Reshaping a nanobody against a HigA antidote protein

A tryptophan, the only aromatic residue of the site, sits on a helix of the target, a bacterial addiction module antidote protein of the HigA family. The site also includes aliphatic side chains, a short polar loop and a pair of acidic residues.

Target sequence: MKSLRDPQRPPTHPGAILREDVLPALRITQTEFARLLGVSRLTVSELVNEKRAMSPSMAVRLEILLNTSAETWLKMQQSRDLWEARRESTGIAVKPLPARYLAALDMQE

Starting nanobody (VHH): QLQLVESGGGLVQAGGSMRLSCAASRNIELYVVGWHRQAPGKQRELVAKIFVRVIDYADSVKGRFTISRDNTKNTVYLQMNSLKVEDTAVYYCAARPGSSSPPYWGQGTQVTVSS

Predicted starting complex, target first:
């Protein structure tokens, strides 16, 4: 159970902002939101259910539609993705670079 | 992780104006940011909130208070005009990234309106 191994508060997925704050504030359906964004209803559904990552294309569409920085949307997604990747890293067999390789890097000065 | 620092409070005569600032330690553009106040012996109440461009005010402050933001400074403001003695309270800034997330709170700033 991943939740039992990491009690830290996860960064908010940008889809949660759309589901919990944006759609209620606009008082519109996911179907209407998809039409306004020029994307499929499935794309919106997967995004608000956190099944799909916020893409640069979607971030730009939201910037145009809502006057919200595309960079802000993408930084939120990046924080979530890194948090998830770090949680999964407990099984990654990658070690810090051994010191013998660092000596070779130092000789390049 | 997120830190909020309120400033701008103090003593002002009734009918006067005051601007409060809430400075955040990082970007809060997609946070729901609210000003709350608590007068002595009363419950804390929402005064104004802003999410992106959607703004909401308590009825008691409509037309007198204006919430605004400057995302380049990670700061949200409360402009308070036509102040009344009943506006006297500790004013708190709160910010949350989503409705299901608990808010981060500032320490509060005292506003005192004298007659």
């Amino acid at each position: 159970m991943k939740s039992l191994r990491d009690p830290q508060r996860p960064p908010t997925h940008p889809g949660a902002i759309l589901r919990e704050d944006v759609l209620p504030a606009l008082r519109i359906t996911q179907t209407e939101f998809a039409r306004l964004l020029g994307v499929s209803r499935l794309t919106v559904s997967e995004l608000v259910n956190e099944k799909r990552a916020m893409s640069p294309s979607m971030a730009v569409r939201l910037e145009i539609l809502l006057n919200t920085s595309a960079e802000t949307w993408l930084k939120m997604q990046q924080s979530r993705d890194l948090w998830e990747a770090r949680r999964e890293s407990t099984g990654i067999a990658v070690k810090p670079l051994p010191a013998r390789y660092l000596a070779a890097l130092d000789m390049q000065e | 992780q997120l830190q909020l620092v309120e400033s701008g409070g103090g003593l002002v005569q009734a009918g006067g104006s005051m601007r409060l600032s809430c400075a955040a330690s990082r970007n809060i553009e997609l946070y729901v940011v609210g000003w709350h106040r608590q007068a002595p012996g009363k419950q804390r109440e929402l005064v104004a909130k802003i999410f992106v461009r959607v703004i909401d005010y308590a009825d008691s402050v409509k037309g007198r208070f204006t919430i605004s933001r400057d995302n380049t400074k990670n700061t949200v403001y409360l402009q308070m005009n036509s102040l009344k003695v009943e506006d006297t309270a500790v004013y708190y800034c709160a910010a949350r990234p989503g409705s299901s997330s608990p808010p981060y709170w500032g320490q509060g700033t005292q506003v005192t309106v004298s007659s």

All structures here are computed, and the effect of each change is inferred from a prediction of the interface rather than measured. Residues are numbered sequentially along each chain, not by an antibody scheme.

In the starting design, binder Glu29 and Leu30 of CDR1 lie against the target stretch from Thr68 to Met76, which holds the tryptophan, Trp73. In CDR2, binder Phe51 rests on target Ile17, Asp21 and Val22, while CDR3 reaches target Arg9, Thr12, Glu20 and Asp21. Each mutant is made from the current lead, the best design so far, and compared with it.

1. What happens with E29T in CDR1, R53V in CDR2 and S100R in CDR3? Result: Computed binding goes down sharply, and the starting design remains the current lead. Binder Glu29 hydrogen-bonds to target Ser69 and Thr72, binder Arg53 to the backbone of target Leu66, and binder Ser100 to target Glu20. The mutant cannot be placed reliably on the target. Disturbing polar contacts in all three loops may be too much, but no single change can be blamed.

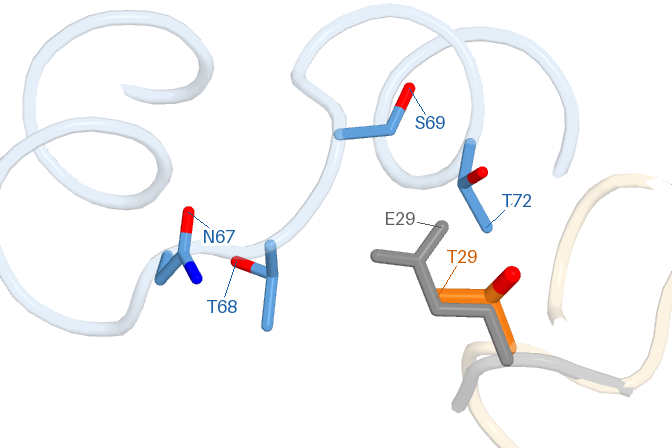
E29T is laid onto the earlier pose, with the old side chain gray, the new one orange and target Asn67, Thr68, Ser69 and Thr72 blue. In every panel, a dashed line is a polar contact in that particular model; only those that persist from model to model count as bonds in the text.

2. How does P97R in CDR3 fare? Result: It is predicted to boost binding, and this mutant becomes the current lead. The proline rests on target Thr12, whereas the arginine lies against target Ile17 and Met76, suggesting that its long hydrocarbon stem is useful here. Elsewhere, binder Phe51 trades target Ile17 for Ala25, binder Val52 gains target Leu66, and binder Glu29 adds a hydrogen bond to target Ser69. Binder Ser99 gives up some hydrogen bonding to the target's acidic pair.

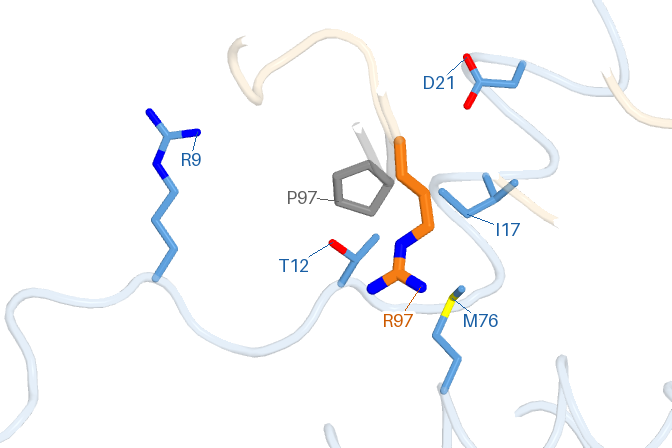
P97R is shown with target Arg9, Thr12, Ile17, Asp21 and Met76.

3. What does L30T do in CDR1? Result: The mutant is predicted to bind far worse and is set aside. Binder Leu30 nestles against target Thr68, Thr72 and Trp73, and with threonine no dependable arrangement of the complex emerges. A shorter, more polar side chain probably cannot cover the surface beside the tryptophan.

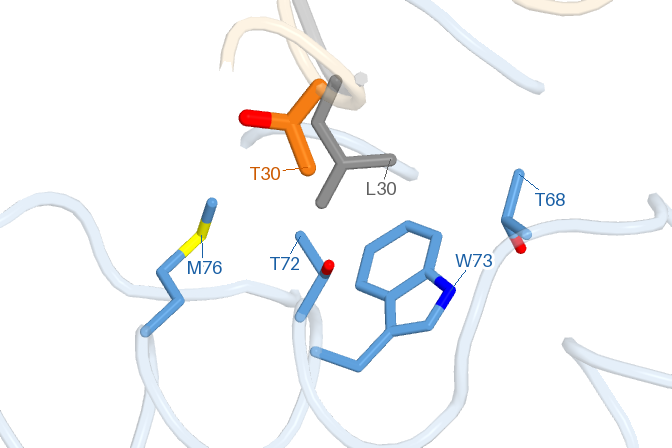
L30T is overlaid on the earlier pose beside target Thr68, Thr72, Trp73 and Met76.

4. What follows from combining E29S, V54I and S101D, one in each CDR? Result: Computed binding goes down steeply, so the current lead stays. In the lead, binder Glu29 hydrogen-bonds to target Ser69 and Thr72, binder Val54 leans on target Ala25, and binder Ser101 grazes target Arg9. The mutant's position is uncertain. Serine may be too short to replace the glutamate, though the other changes could contribute.

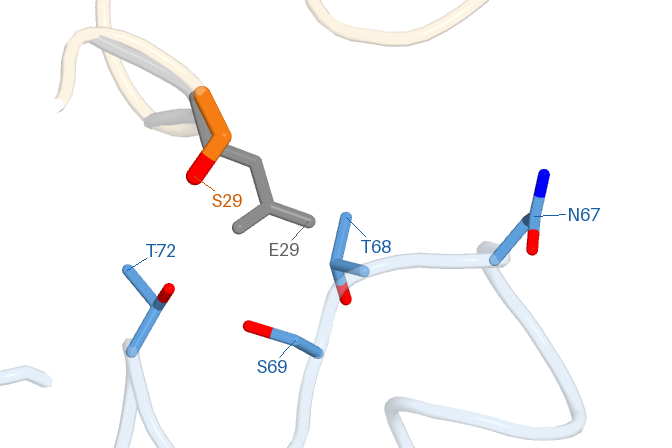
E29S is superimposed on the earlier pose near target Asn67, Thr68, Ser69 and Thr72.

5. What about E29D and V32I in CDR1 with P103Y in CDR3? Result: The set is predicted to be very harmful and is not kept. Binder Val32 only brushes target Asp21 and binder Pro103 has no lasting contact, leaving binder Glu29 as the most engaged of the three. No trustworthy pose is found for the mutant. Aspartate keeps the charge with less reach, which hints that length matters, but this change is not tested alone.

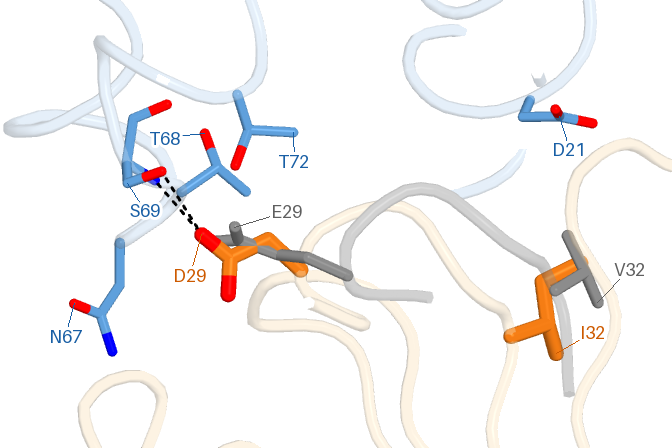
E29D and V32I appear with target Asp21, Asn67, Thr68, Ser69 and Thr72.

6. How does the design respond to R97S, S100D and S101D in CDR3? Result: Computed binding goes down, and the current lead is unchanged. Serine at binder position 97 loses the arginine's packing on target Ile17 and Met76 and only skims the surface. Binder Asp100 forms a salt bridge with target Arg5, where serine made only faint contacts, and binder Asp101 stays peripheral. Binder Ser99 also loses its backbone hydrogen bond to target Glu20. The new salt bridge apparently does not repay these losses.

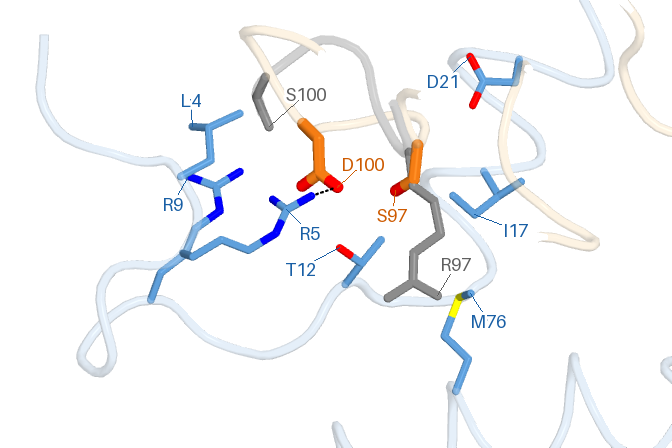
R97S and S100D are drawn with target residues including Arg5, Thr12, Ile17, Asp21 and Met76.

7. What is the effect of L30M in CDR1? Result: It is predicted to diminish binding, so leucine stays. Methionine keeps the contacts with target Thr68, Thr72 and Trp73 and adds target Met76, while binder Val52 loses touch with target Leu66. The contacts do not clearly explain the drop. Branched leucine may simply fit more snugly than a flexible, straight chain.

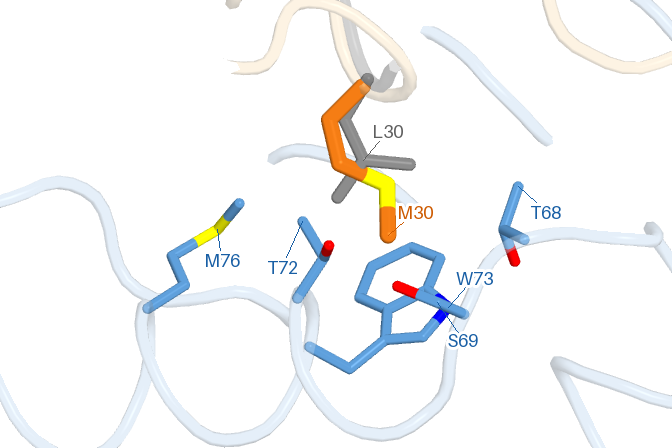
L30M is shown among target Thr68, Ser69, Thr72, Trp73 and Met76.

8. What comes of F51R in CDR2? Result: Computed binding goes far down, and the change is dropped. Binder Phe51 lies across target Asp21, Val22 and Ala25, while the arginine mutant has no well-defined placement. Despite the nearby aspartate, this partly nonpolar helix surface seems to suit a ring better than a charged chain.

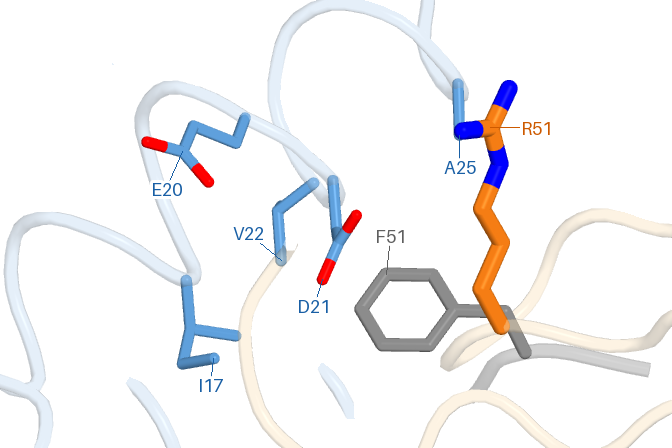
F51R is seen beside target Ile17, Glu20, Asp21, Val22 and Ala25.

9. How does L30Q in CDR1 compare? Result: This mutant is predicted to bind worse and is not carried forward. Glutamine leaves target Thr68 and Trp73 to sit on target Thr72 and Lys75, and the whole binder shifts. Binder Glu29 loses its packing on the target loop, although binder Lys49 gains a salt bridge with target Asp21. A polar amide is probably a poor match for the surface that leucine covers.

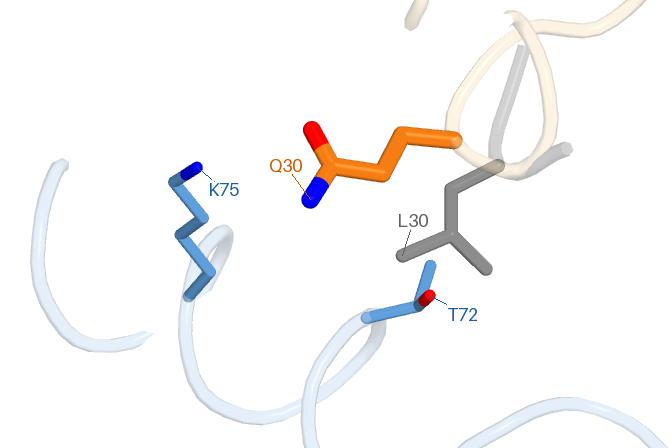
L30Q is shown with target Thr72 and Lys75, the old binder laid onto the new pose.

10. What does R97K do in CDR3? Result: Computed binding goes down, so arginine is retained. Lysine carries the same charge and meets the same target residues, Ile17 and Met76, so the contacts leave the difference unexplained.

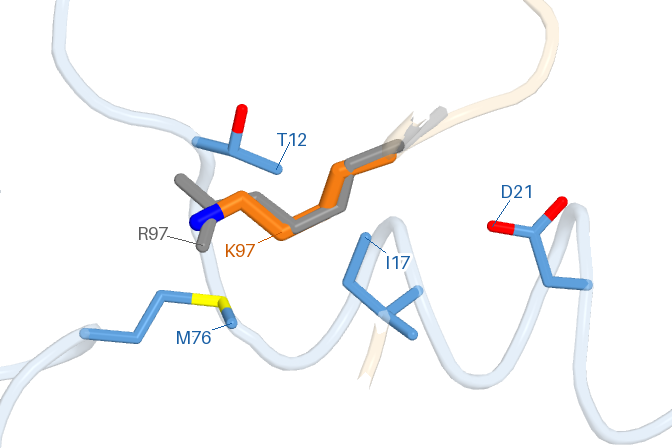
R97K is drawn with target Thr12, Ile17, Asp21 and Met76.

11. What happens when Y31L in CDR1 joins F51Y and V52L in CDR2? Result: The mutant is predicted to bind better and becomes the current lead, with all three changes kept. Binder position 31 has no stable contact before or after, and binder Tyr51 retains only target Ala25 from phenylalanine's contacts. Where valine met target Leu66 and Thr68, binder Leu52 reaches a hydrophobic cluster of target Val22, Leu26 and Leu66. New hydrogen bonds link binder Asn27 to target Thr72, and binder Arg53 and Arg69 to the target backbone at Ile64 and Asn67, respectively. Binder Arg96 loses its salt bridge to target Asp21, while binder Arg97 leaves target Ile17 and Met76 to pair with target Glu20 and Asp21. Fuller packing by the leucine is a plausible contributor, but the credit cannot be divided.

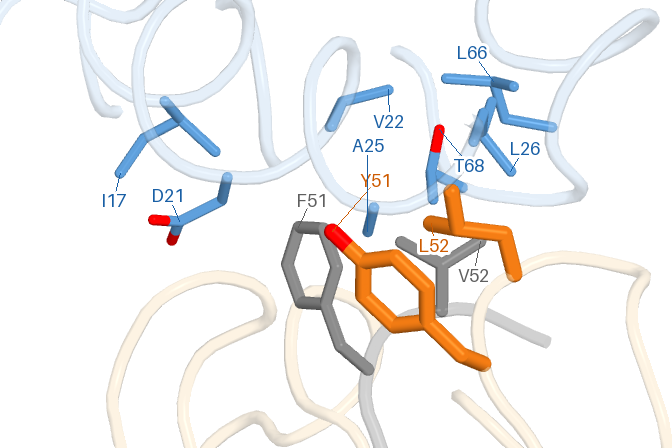
F51Y and V52L appear with target residues including Val22, Ala25, Leu26 and Leu66.

12. How does R97Y in CDR3 fare? Result: It is predicted to diminish binding greatly, and the current lead stands. Binder Arg97 now forms salt bridges with target Glu20 and Asp21, and the tyrosine mutant settles into no convincing pose. A neutral ring cannot pair with these acids as arginine does, and its bulk may add to the cost.

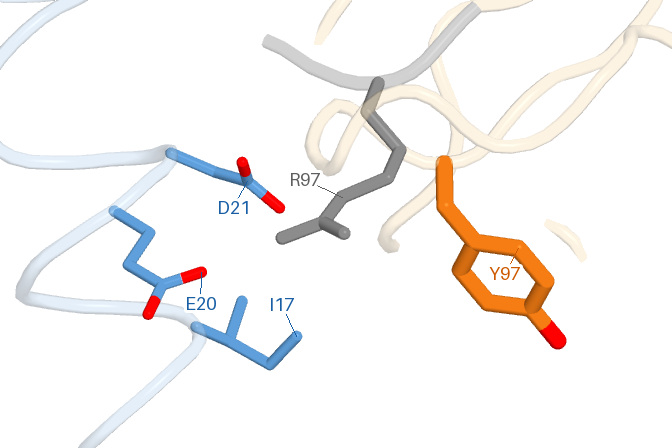
R97Y is shown near target Ile17, Glu20 and Asp21.

13. What is the effect of G98A in CDR3? Result: Computed binding goes up, making this mutant the current lead. Glycine only grazes target Asp21 and Ala25, whereas alanine presses against that aspartate. The added methyl group probably fills a small gap, and it may also steady the loop next to binder Arg97.

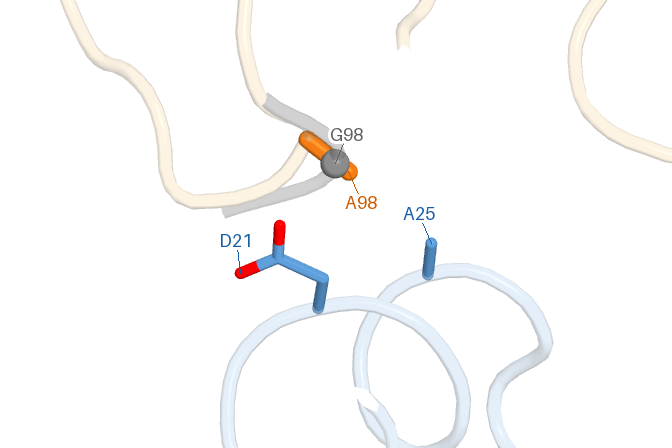
G98A is drawn beside target Asp21 and Ala25.

14. What follows from Y51H in CDR2? Result: The mutant is predicted to bind much worse, so tyrosine stays. Binder Tyr51 rests on target Ala25, but histidine makes only glancing contact with target Asp21 and Ala25. Together with the arginine mutant, this suggests that the position needs a large, mostly nonpolar ring.

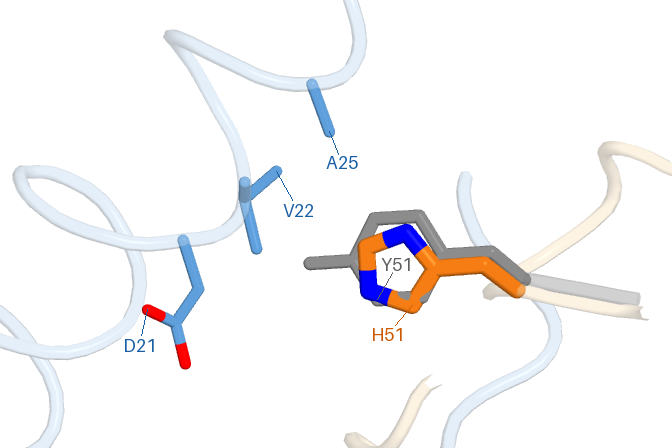
Y51H is seen with target Asp21, Val22 and Ala25.

15. What does R97P, a return to the starting residue in CDR3, do now? Result: It is predicted to be harmful and is not kept. The salt bridges to target Glu20 and Asp21 give way to a faint touch on the aspartate. Proline has neither the charge nor the reach of arginine, which likely accounts for the loss.

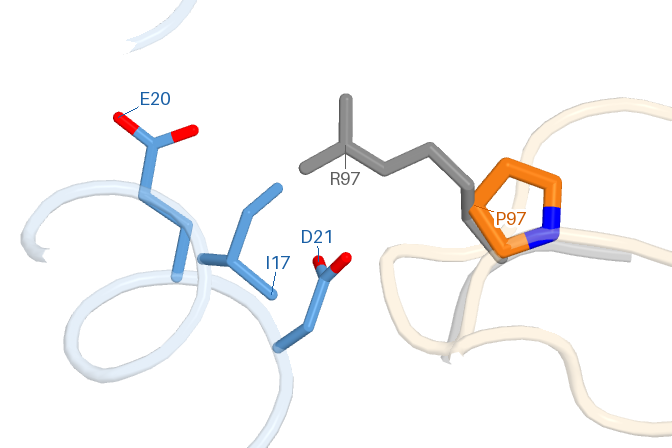
R97P appears alongside target Ile17, Glu20 and Asp21.

16. How does the design respond to R26F in CDR1? Result: Computed binding is essentially unchanged, and the current lead keeps its arginine. Binder Arg26 only brushes target Met1, and phenylalanine finds no steady partner. Binder Glu29 loses its packing on target Thr68 at no evident cost. The change is predicted to be harmless, probably because it lies at the rim of the interface.

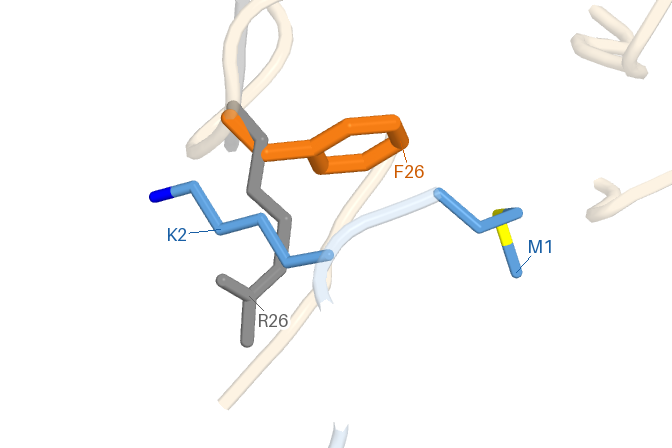
R26F is shown with target Met1 and Lys2.

17. What does R97K do with this CDR3 position facing the target's acidic pair? Result: Computed binding goes down, and arginine stays. Lysine keeps the positive charge, yet it scarcely reaches target Asp21, and the salt bridges to that residue and target Glu20 are gone. Arginine's broad guanidinium group, with several hydrogen-bond donors, seems better able to span neighboring carboxylates.

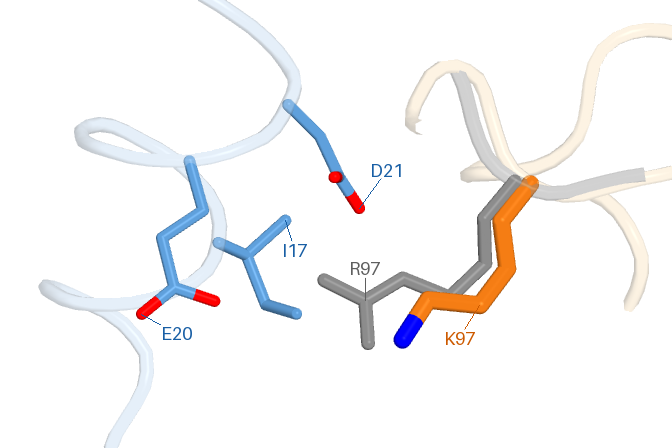
R97K is drawn near target Ile17, Glu20 and Asp21.

The best design overall is mutant 13, which carries Y31L, F51Y, V52L, P97R and G98A and is predicted to bind far better than the start, with a confidently modelled interface.

Final sequence: QLQLVESGGGLVQAGGSMRLSCAASRNIELLVVGWHRQAPGKQRELVAKIYLRVIDYADSVKGRFTISRDNTKNTVYLQMNSLKVEDTAVYYCAARRASSSPPYWGQGTQVTVSS

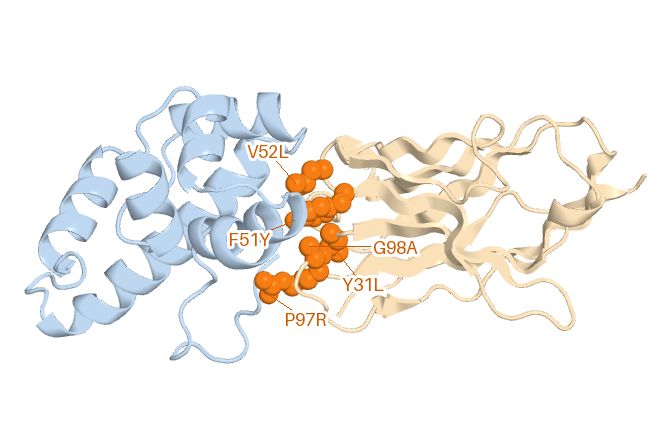
The whole final complex is shown with the target pale blue, the binder pale orange and the side chains that differ from the start as orange spheres.

What does this target want from a binder? In CDR1, the predictions favor leucine at position 30 against target Thr68, Thr72 and Trp73. They also favor keeping binder Glu29 for its hydrogen bonds to target Ser69 and Thr72, although it is only ever replaced alongside other changes. In CDR2, they favor tyrosine or phenylalanine at position 51 over target Ala25. The best design also sets binder Leu52 against target Val22, Leu26 and Leu66, while binder Arg53 and framework residues Arg69 and Asn71 hydrogen-bond to the target backbone between Ile64 and Asn67. In CDR3, the predictions favor arginine at position 97 for target Glu20 and Asp21, followed by alanine at 98.

The predictions argue against polar residues or methionine at binder position 30, arginine or histidine at 51, and lysine, proline or tyrosine at 97, and more tentatively against shortening the side chain at 29. At positions 30 and 97, even a substitute of similar chemistry lowers computed binding, so shape appears to matter alongside hydrophobicity and charge.